# Binding a Streptomyces pentapeptide repeat-containing protein

The binder covers a largely hydrophobic patch of helices and loops, edged by exposed backbone and arginines, on a pentapeptide repeat-containing protein from Streptomyces. It also reaches the target's N-terminal segment. All structures, and all judgments of whether a mutation helps, harms or preserves binding, are computed rather than measured.

Target sequence: MAGVTRPAVTRPHAGRRLPTSLSGGQGAGGGPGRDSSVPPPFRHHGHDADPAGPPGDPLTLLATETDLTGLDFTGLDLRPALRRDPRPRTFTRCAFTEANLRGAHLVGIRFTEADLGGVDFRDCILEDCRLAEANLRAADFNGADLRGADLGELTIAIAAQFRGAVISPDQAAQICTALGLNVIS

Starting minibinder, 63 residues: SKYPEGDEYFYVPSSDENGKAIFVLFQVKDGKLIFLDIAEVDVPLEDLSDDEIYELAEKALRR

Co-folded model of the target and the binder:
């Protein structure tokens, strides 16, 4: 076991200042992630006989379908189903609020216009995945490996959602570009 | 990558219209590039020492 020594600080010569017009928007704070105007789905879990989605529950459909639209996976642990069937999937306008994916190895997953608010992505590996156009508010990517993911267009607020993640140099450039830095590789 | 093995931090500094330092913090650990945070501090960028950047990176790791 390697003991962790105090890391050295390396300063690239990049003391660039943002133009005044670009920096004016950064002080606004709490920009929405990709929070859309899509309202949350009604929750019927535990109070009604009305299940979370005909035809059949979301976990049953997740086990058999690869193109899933409008399903509600709120609060669910998706890991067993995805481990059993790791084939690529597209989730279009699905709700995943506070779903548990911690430690999952996701391959070829697209979260098109999905609500990923509060999802536990800690320690995930996202390989050939797309997070563009998803709501990432309060999702947790600490320890996640995002090098194989398409993060979409980044603002500063969206980039902040990826704290703690392992990224590629191209993704690092994306984050710097969101700050208004002209990254030349 | 062009980074040597071992733990290290680096940043891409910028400033807003009020002179506050804004920078992106990264760590290289075990050959992996980790995005730590986007940080804003109430001091001019040129006044930050290496130790102060290190402390910001450590704080970001605790979030």
């Amino acid at each position: 076991m390697a003991g962790v020594t105090r890391p050295a600080v390396t300063r690239p010569h990049a003391g660039r200042r943002l133009p005044t017009s670009l920096s004016g928007g950064q002080g606004a704070g709490g920009g929405p992630g990709r929070d859309s105007s899509v309202p949350p789905p009604f929750r019927h879990h535990g109070h009604d006989a009305d299940p979370a989605g005909p035809p059949g529950d979301p976990l049953t459909l997740l086990a058999t379908e690869t193109d899933l639209t409008g399903l509600d996976f709120t609060g669910l642990d998706l890991r067993p189903a995805l481990r059993r069937d790791p084939r690529p999937r597209t989730f279009t306008r699905c709700a995943f609020t506070e779903a548990n994916l911690r430690g999952a190895h996701l391959v070829g997953i697209r979260f098109t216009e999905a609500d990923l608010g509060g999802v536990d992505f800690r320690d995930c590996i996202l390989e050939d995945c797309r997070l563009a156009e998803a709501n990432l508010r309060a999702a947790d990517f600490n320890g996640a490996d995002l090098r194989g993911a398409d993060l979409g267009e980044l603002t500063i607020a969206i980039a902040a959602q990826f704290r703690g993640a392992v990224i590629s140099p191209d993704q690092a450039a994306q984050i710097c570009t969101a700050l208004g830095l002209n990254v030349i590789s | 990558s062009k980074y040597p093995e071992g733990d290290e931090y680096f940043y891409v500094p910028s400033s807003d219209e009020n002179g506050k330092a804004i920078f992106v913090l990264f760590q290289v650990k075990d050959g992996k590039l980790i995005f730590l945070d986007i940080a804003e501090v109430d001091v001019p960028l040129e006044d930050l020492s290496d130790d102060e950047i290190y402390e910001l990176a450590e704080k970001a790791l605790r979030r």

On the binder's strand 3, L33 and F35 form backbone hydrogen bonds with target G164, A165 and I167. Binder V12 (strand 1), V24 and F26 (strand 2) cover the nonpolar surface around target C176 and L179. Each step mutates the current lead, the best design so far.

## Step 1. K32G, F35W, D37E

Predicted affinity with K32G, F35W and D37E is severely compromised. In the current lead, these strand 3 residues respectively rest on target V166, nestle among target residues including F162 and I175, and form a salt bridge with target R163. The variant cannot be placed reliably. Tryptophan may be too bulky, or glycine may loosen the strand.

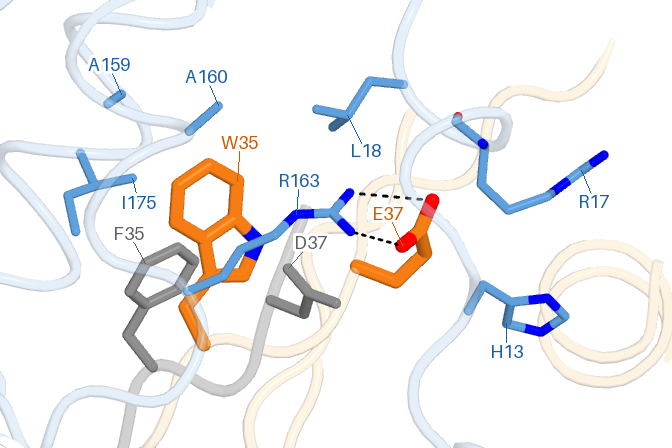
F35W and D37E near target A159, R163 and I175, with old side chains gray, new ones orange and target residues blue. Only one of the repeated predictions is pictured each time, with dashes for its possible hydrogen bonds; the discussion ignores those that don't recur across predictions.

## Step 2. I22R, L33N, D37E

In the model, I22R, L33N and D37E seem highly unfavorable to binding, and no dependable complex emerges. Binder L33 originally lies against target I167, while binder I22 grazes target L179. Polar replacements plausibly suit these hydrophobic neighbors poorly, although D37E could also contribute.

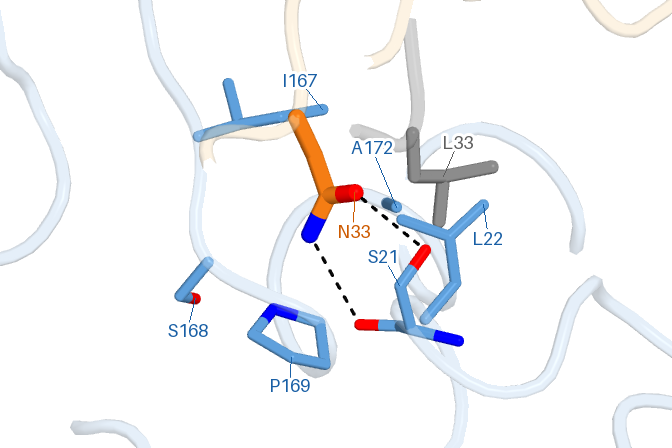
L33N beside target I167, P169 and A172.

## Step 3. F10Y, P13Q, V24L

With F10Y, P13Q and V24L, the design is expected to bind about as before. The larger binder L24 reaches target I175 and C176 as well as L179, and binder Y10 settles against target T10. However, the binder shifts and its F26 loses target C176, perhaps offsetting these gains.

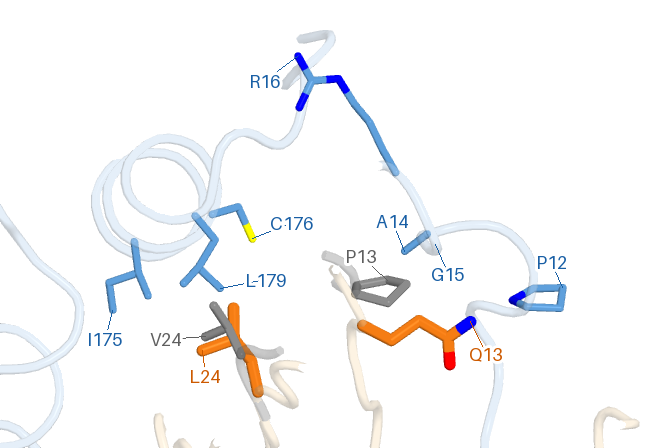
V24L and P13Q with target P12, I175, C176 and L179.

## Step 4. S15G, D16N, I53L

In the S15G, D16N, I53L variant, computed recognition of the target is intact. Binder S15 and I53 give up only glancing contacts, and position 16 has no steady partner either way, which may explain the tolerance.

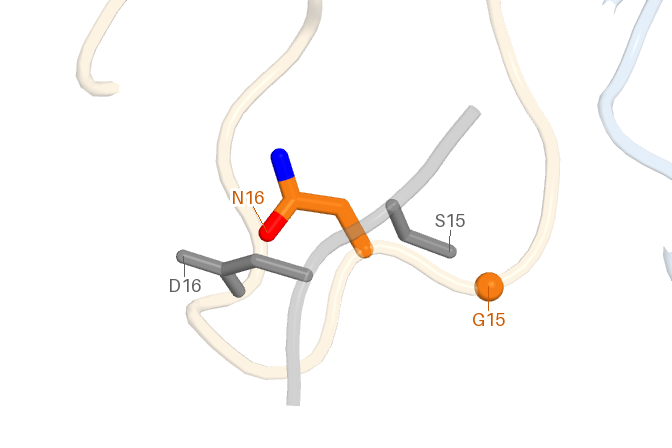
S15G and D16N, with the old binder overlaid on the new pose and no target residue close enough to draw.

## Step 5. F26V, I38M, L48A

Predicted affinity after F26V, I38M and L48A is greatly reduced, and the binding geometry becomes uncertain. Binder F26 spans target I167, A172 and C176, a surface valine is probably too short to cover. Changing binder I38, which leans on target L179, or the loop residue L48 may also matter.

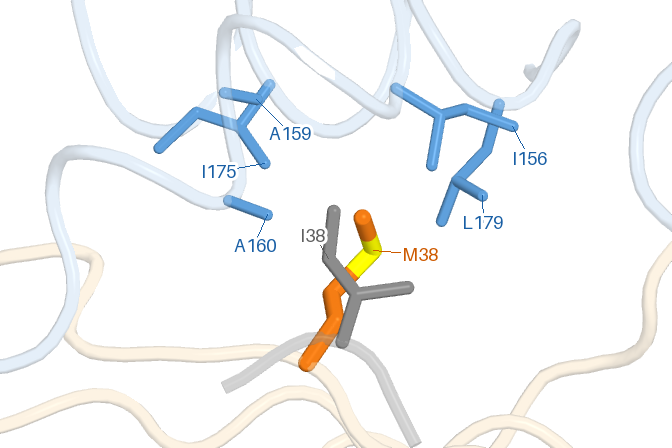
I38M, overlaid on the earlier pose, near target I156, I175 and L179.

## Step 6. Y9H, F26M, L33V

Modelled affinity for Y9H, F26M and L33V is badly compromised, with no trustworthy placement. Binder F26 and L33 both bear on target I167, so losing the ring and shortening the leucine may uncover it. Binder Y9's original contact with target P7 is also at stake.

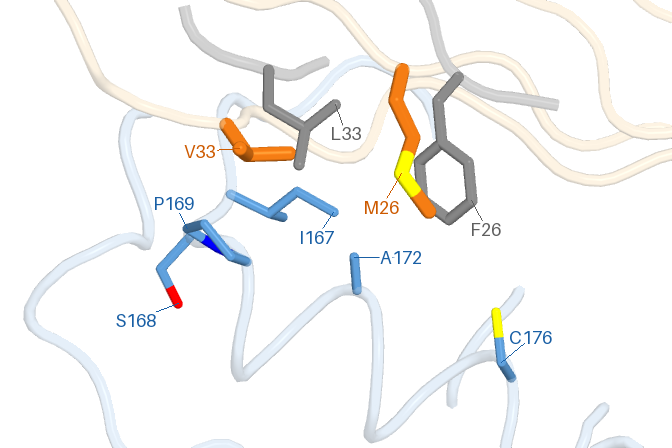
L33V and F26M, overlaid on the earlier pose, near target I167, A172 and C176.

## Step 7. P13S, D16N, L61F

Placed in the current lead, still the starting design, P13S, D16N and L61F appear favorable to predicted binding and are carried forward. Binder S13 keeps proline's light contact with target L181 and also brushes target T10, R11 and P12. Binder N16 and F61 make no steady contact. Replacing proline frees a backbone NH and may regularize strand 1, but the contacts alone do not explain the gain.

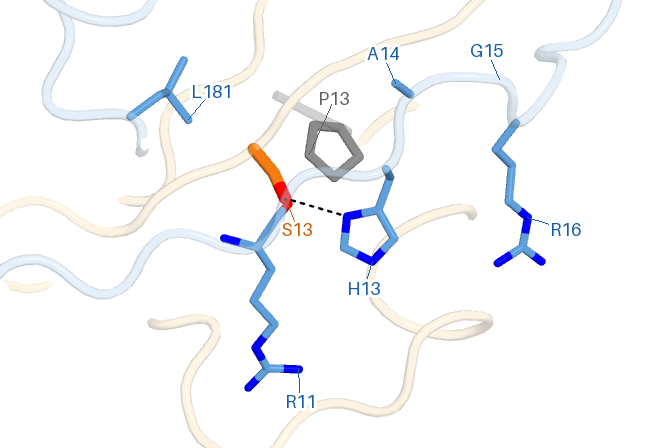
P13S near target R11, H13 and L181.

## Step 8. K2N, S15P, Y54E

Given K2N, S15P and Y54E, the binder is predicted to engage the target as before, so the current lead stands. On the binder's helix, E54 forms a salt bridge with target R16 where tyrosine had no steady partner. Binder I22 gains target I156, but binder S14 loses target L181, suggesting a trade.

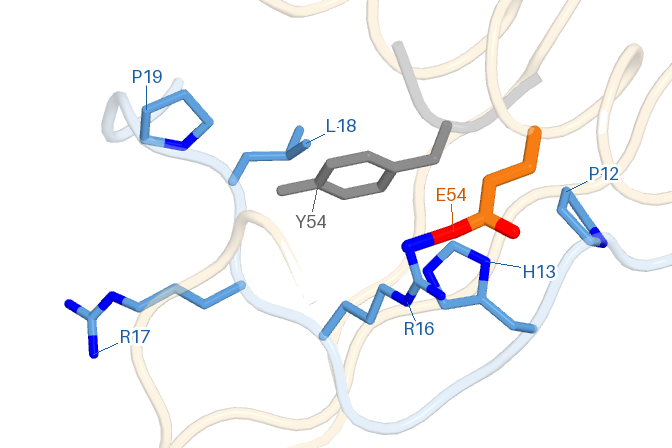
Y54E near target H13, R16 and R17.

## Step 9. S1M, D7W, Y9Q

In the S1M, D7W, Y9Q variant, modelled recognition is essentially unchanged, and the mutations are not kept. Binder loop position 7, previously unengaged, lays its tryptophan against target R16, R17 and L18, while binder Q9 skims target P12. Added contact need not improve a design.

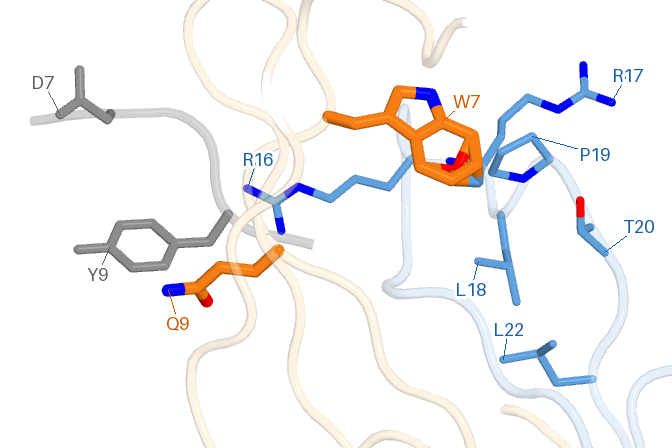
Y9Q and D7W with target R16, R17 and L18.

## Step 10. K2N, Y9Q, Y54E

Predicted affinity after K2N, Y9Q and Y54E is improved, and the variant becomes the current lead. Unlike the tyrosine it replaces, binder Q9 rests against target H13 and forms a backbone hydrogen bond with it. Binder E54 lightly meets the same region, and as the pose shifts, binder V12, S14 and I22 gain target A8, R6 and L181, respectively. Each mutation has already appeared in a neutral step, so the benefit seems to depend on the combination.

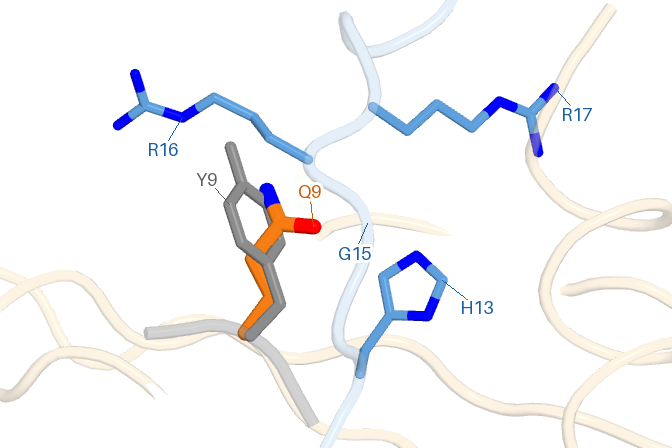
Y9Q near target H13 and R16, with the old binder overlaid on the new pose.

## Step 11. Y11H, E58Q, F61Y

Computed affinity for Y11H, E58Q and F61Y is compromised. Binder Y11 lies along target R11, P12 and H13 and shares a backbone hydrogen bond with that arginine; histidine retains none of this. Binder Q9 releases target H13, and faint contacts at helix positions 58 and 61 vanish. The tyrosine may help hold the target's N-terminal segment beside strand 1.

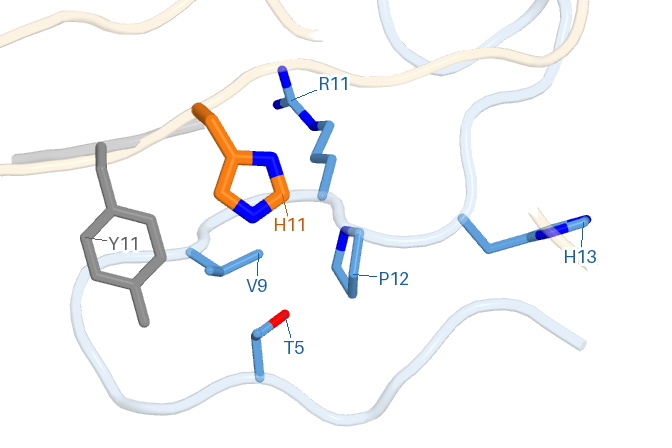
Y11H with target R11, P12 and H13.

## Step 12. Y11E, V12Y, R63Y

In the prediction, Y11E, V12Y and R63Y seem unfavorable to binding. Binder position 11 leaves the target's N-terminal segment for target C176, while position 12 loses all steady contacts, including target C176 and L181. Tyrosine may not fit where valine sits, displacing strand 1. R63Y removes only a marginal contact.

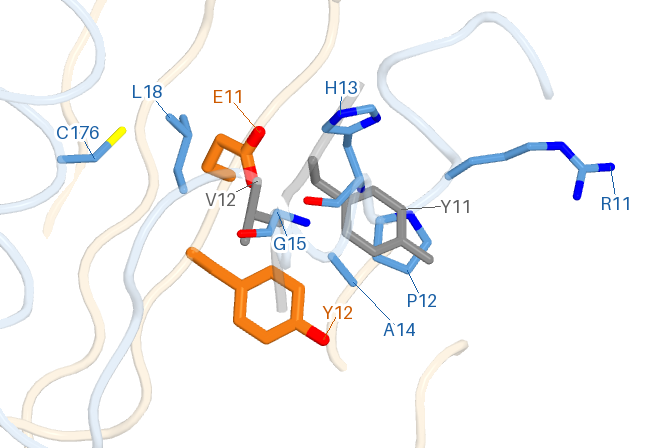
Y11E and V12Y with target R11, H13 and C176.

## Step 13. L33Y, F35W, A60V

With L33Y, F35W and A60V, the design is expected to bind far less readily, and no reliable arrangement is found. Binder L33 and F35 both adjoin target I167, whereas binder A60 has no steady contact. Larger side chains may crowd strand 3 out of its backbone pairing.

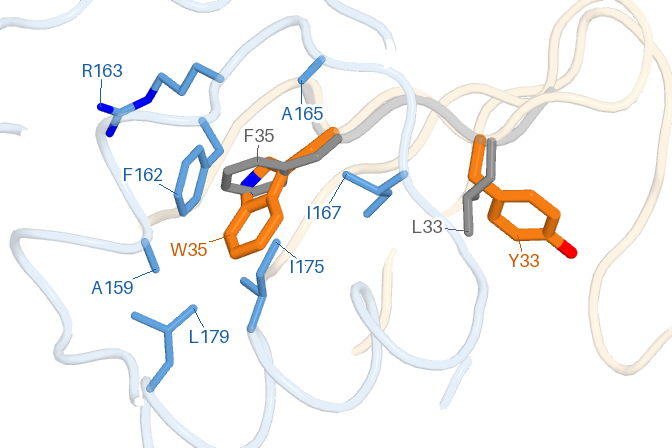
F35W and L33Y, overlaid on the earlier pose, near target F162, I167 and I175.

## Step 14. F26L, I38M, E54V

In the F26L, I38M, E54V variant, predicted recognition is much poorer, and the binder sits differently. Binder L26 only grazes target I167, losing A172 and C176. Binder M38 keeps target A160 and L179, and binder V54 meets target V9, leaving the missing ring as the likeliest cause.

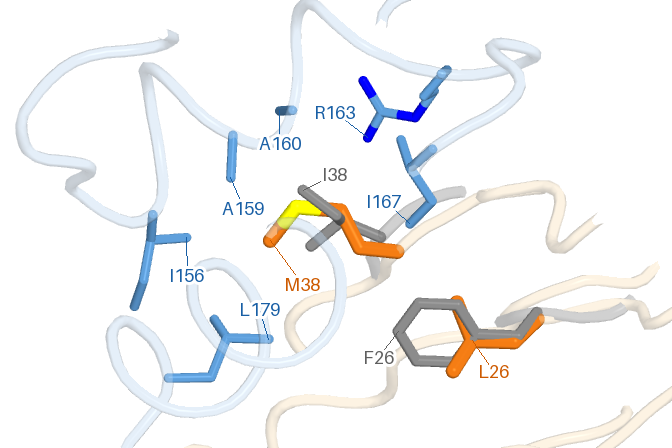
I38M and F26L near target A160, I167 and L179, with the old binder overlaid on the new pose.

## Step 15. S14G, I38V, E40F

Computed affinity after S14G, I38V and E40F is improved, and all three enter the current lead. Binder V38 keeps target L179 but releases A160, F40 newly brushes target I156 and L179, and G14 gives up serine's hydrogen bond to target R6. Binder I22 and V24 gain target G180 and L179, respectively. Smaller side chains at 14 and 38 may let strand 2 settle closer, while phenylalanine may suit its nonpolar neighbors better than glutamate.

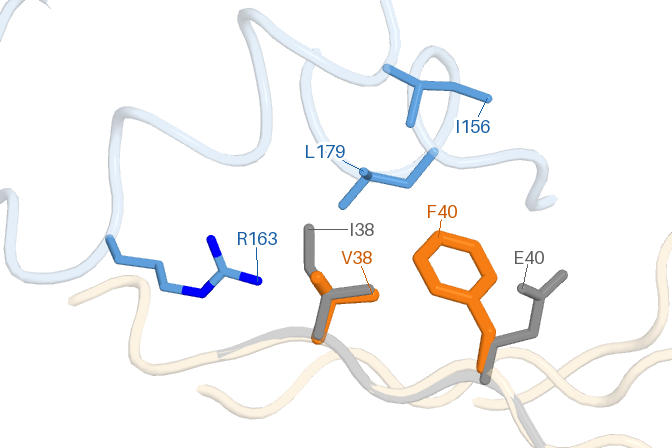
I38V and E40F near target I156, R163 and L179, with the old binder overlaid on the new pose.

## Step 16. V12S, I22D, I53W

Predicted affinity with V12S, I22D and I53W is severely compromised. Binder positions 12 and 22 slip from close packing to slight contact around target L181, as does helix position 53 at target R11. Serine and aspartate are probably costly to bury against leucine.

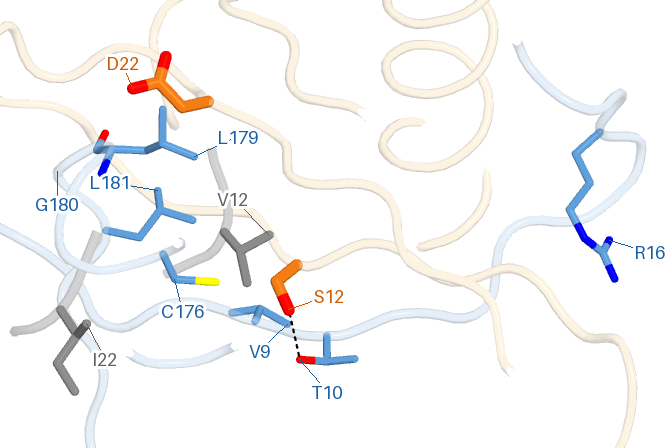
V12S and I22D with target C176, L179 and L181.

## Step 17. Y11Q, L36D, F40Y

In the model, Y11Q, L36D and F40Y appear strongly unfavorable to binding. Binder Q11 loses target R11 and binder V12 loses target C176, although binder Y40 gains a hydrogen bond to the backbone of target L179. Binder D36 keeps leucine's slight contacts, but aspartate may destabilize the strand.

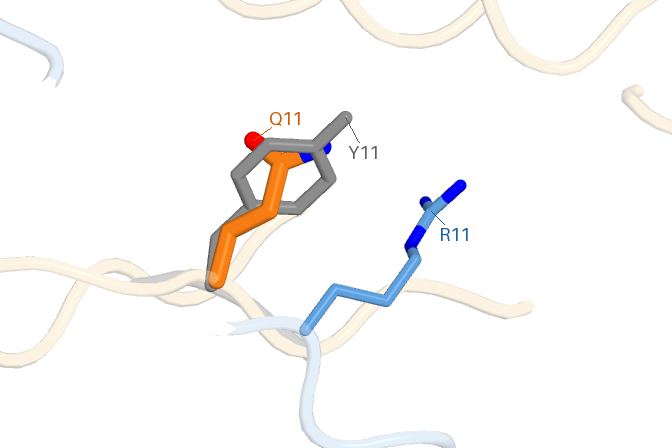
Y11Q beside target R11, with the old binder overlaid on the new pose.

## What the predictions favor

The best design comes from step 15 and is predicted to bind far better than the start, with a confidently modelled interface. It carries K2N, Y9Q, P13S, S14G, D16N, I38V, E40F, Y54E and L61F.

Final sequence: SNYPEGDEQFYVSGSNENGKAIFVLFQVKDGKLIFLDVAFVDVPLEDLSDDEIEELAEKAFRR

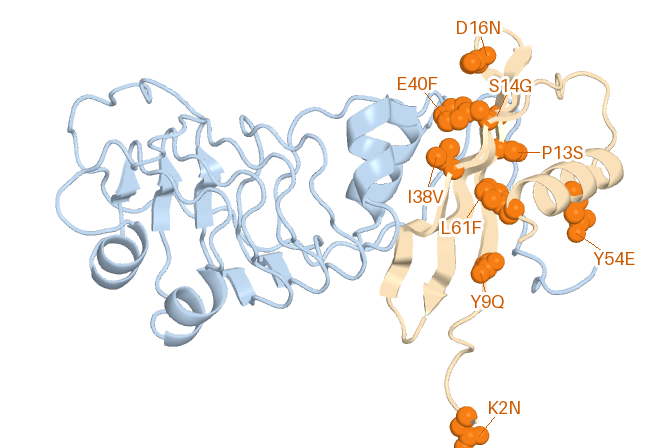
The final complex, with the target pale blue, the binder pale orange and side chains that differ from the start as orange spheres.

Because mutations come in groups, individual preferences remain inferences. The predictions favor a binder strand paired with the backbone of target G164, A165 and I167, bearing leucine at 33 and phenylalanine at 35, with F26 alongside. Aliphatic side chains at binder 12, 22, 24 and 38 cover target C176, L179 and L181. At the edges, binder D37 and D50 pair with target R163 and R11, and binder Y11 and I53 also lie against the latter.

The predictions disfavor variants that resize binder 26, 33 or 35, replace Y11, or put polar residues at 12, 22 or 33. The improvements all leave these residues intact and adjust the positions around them.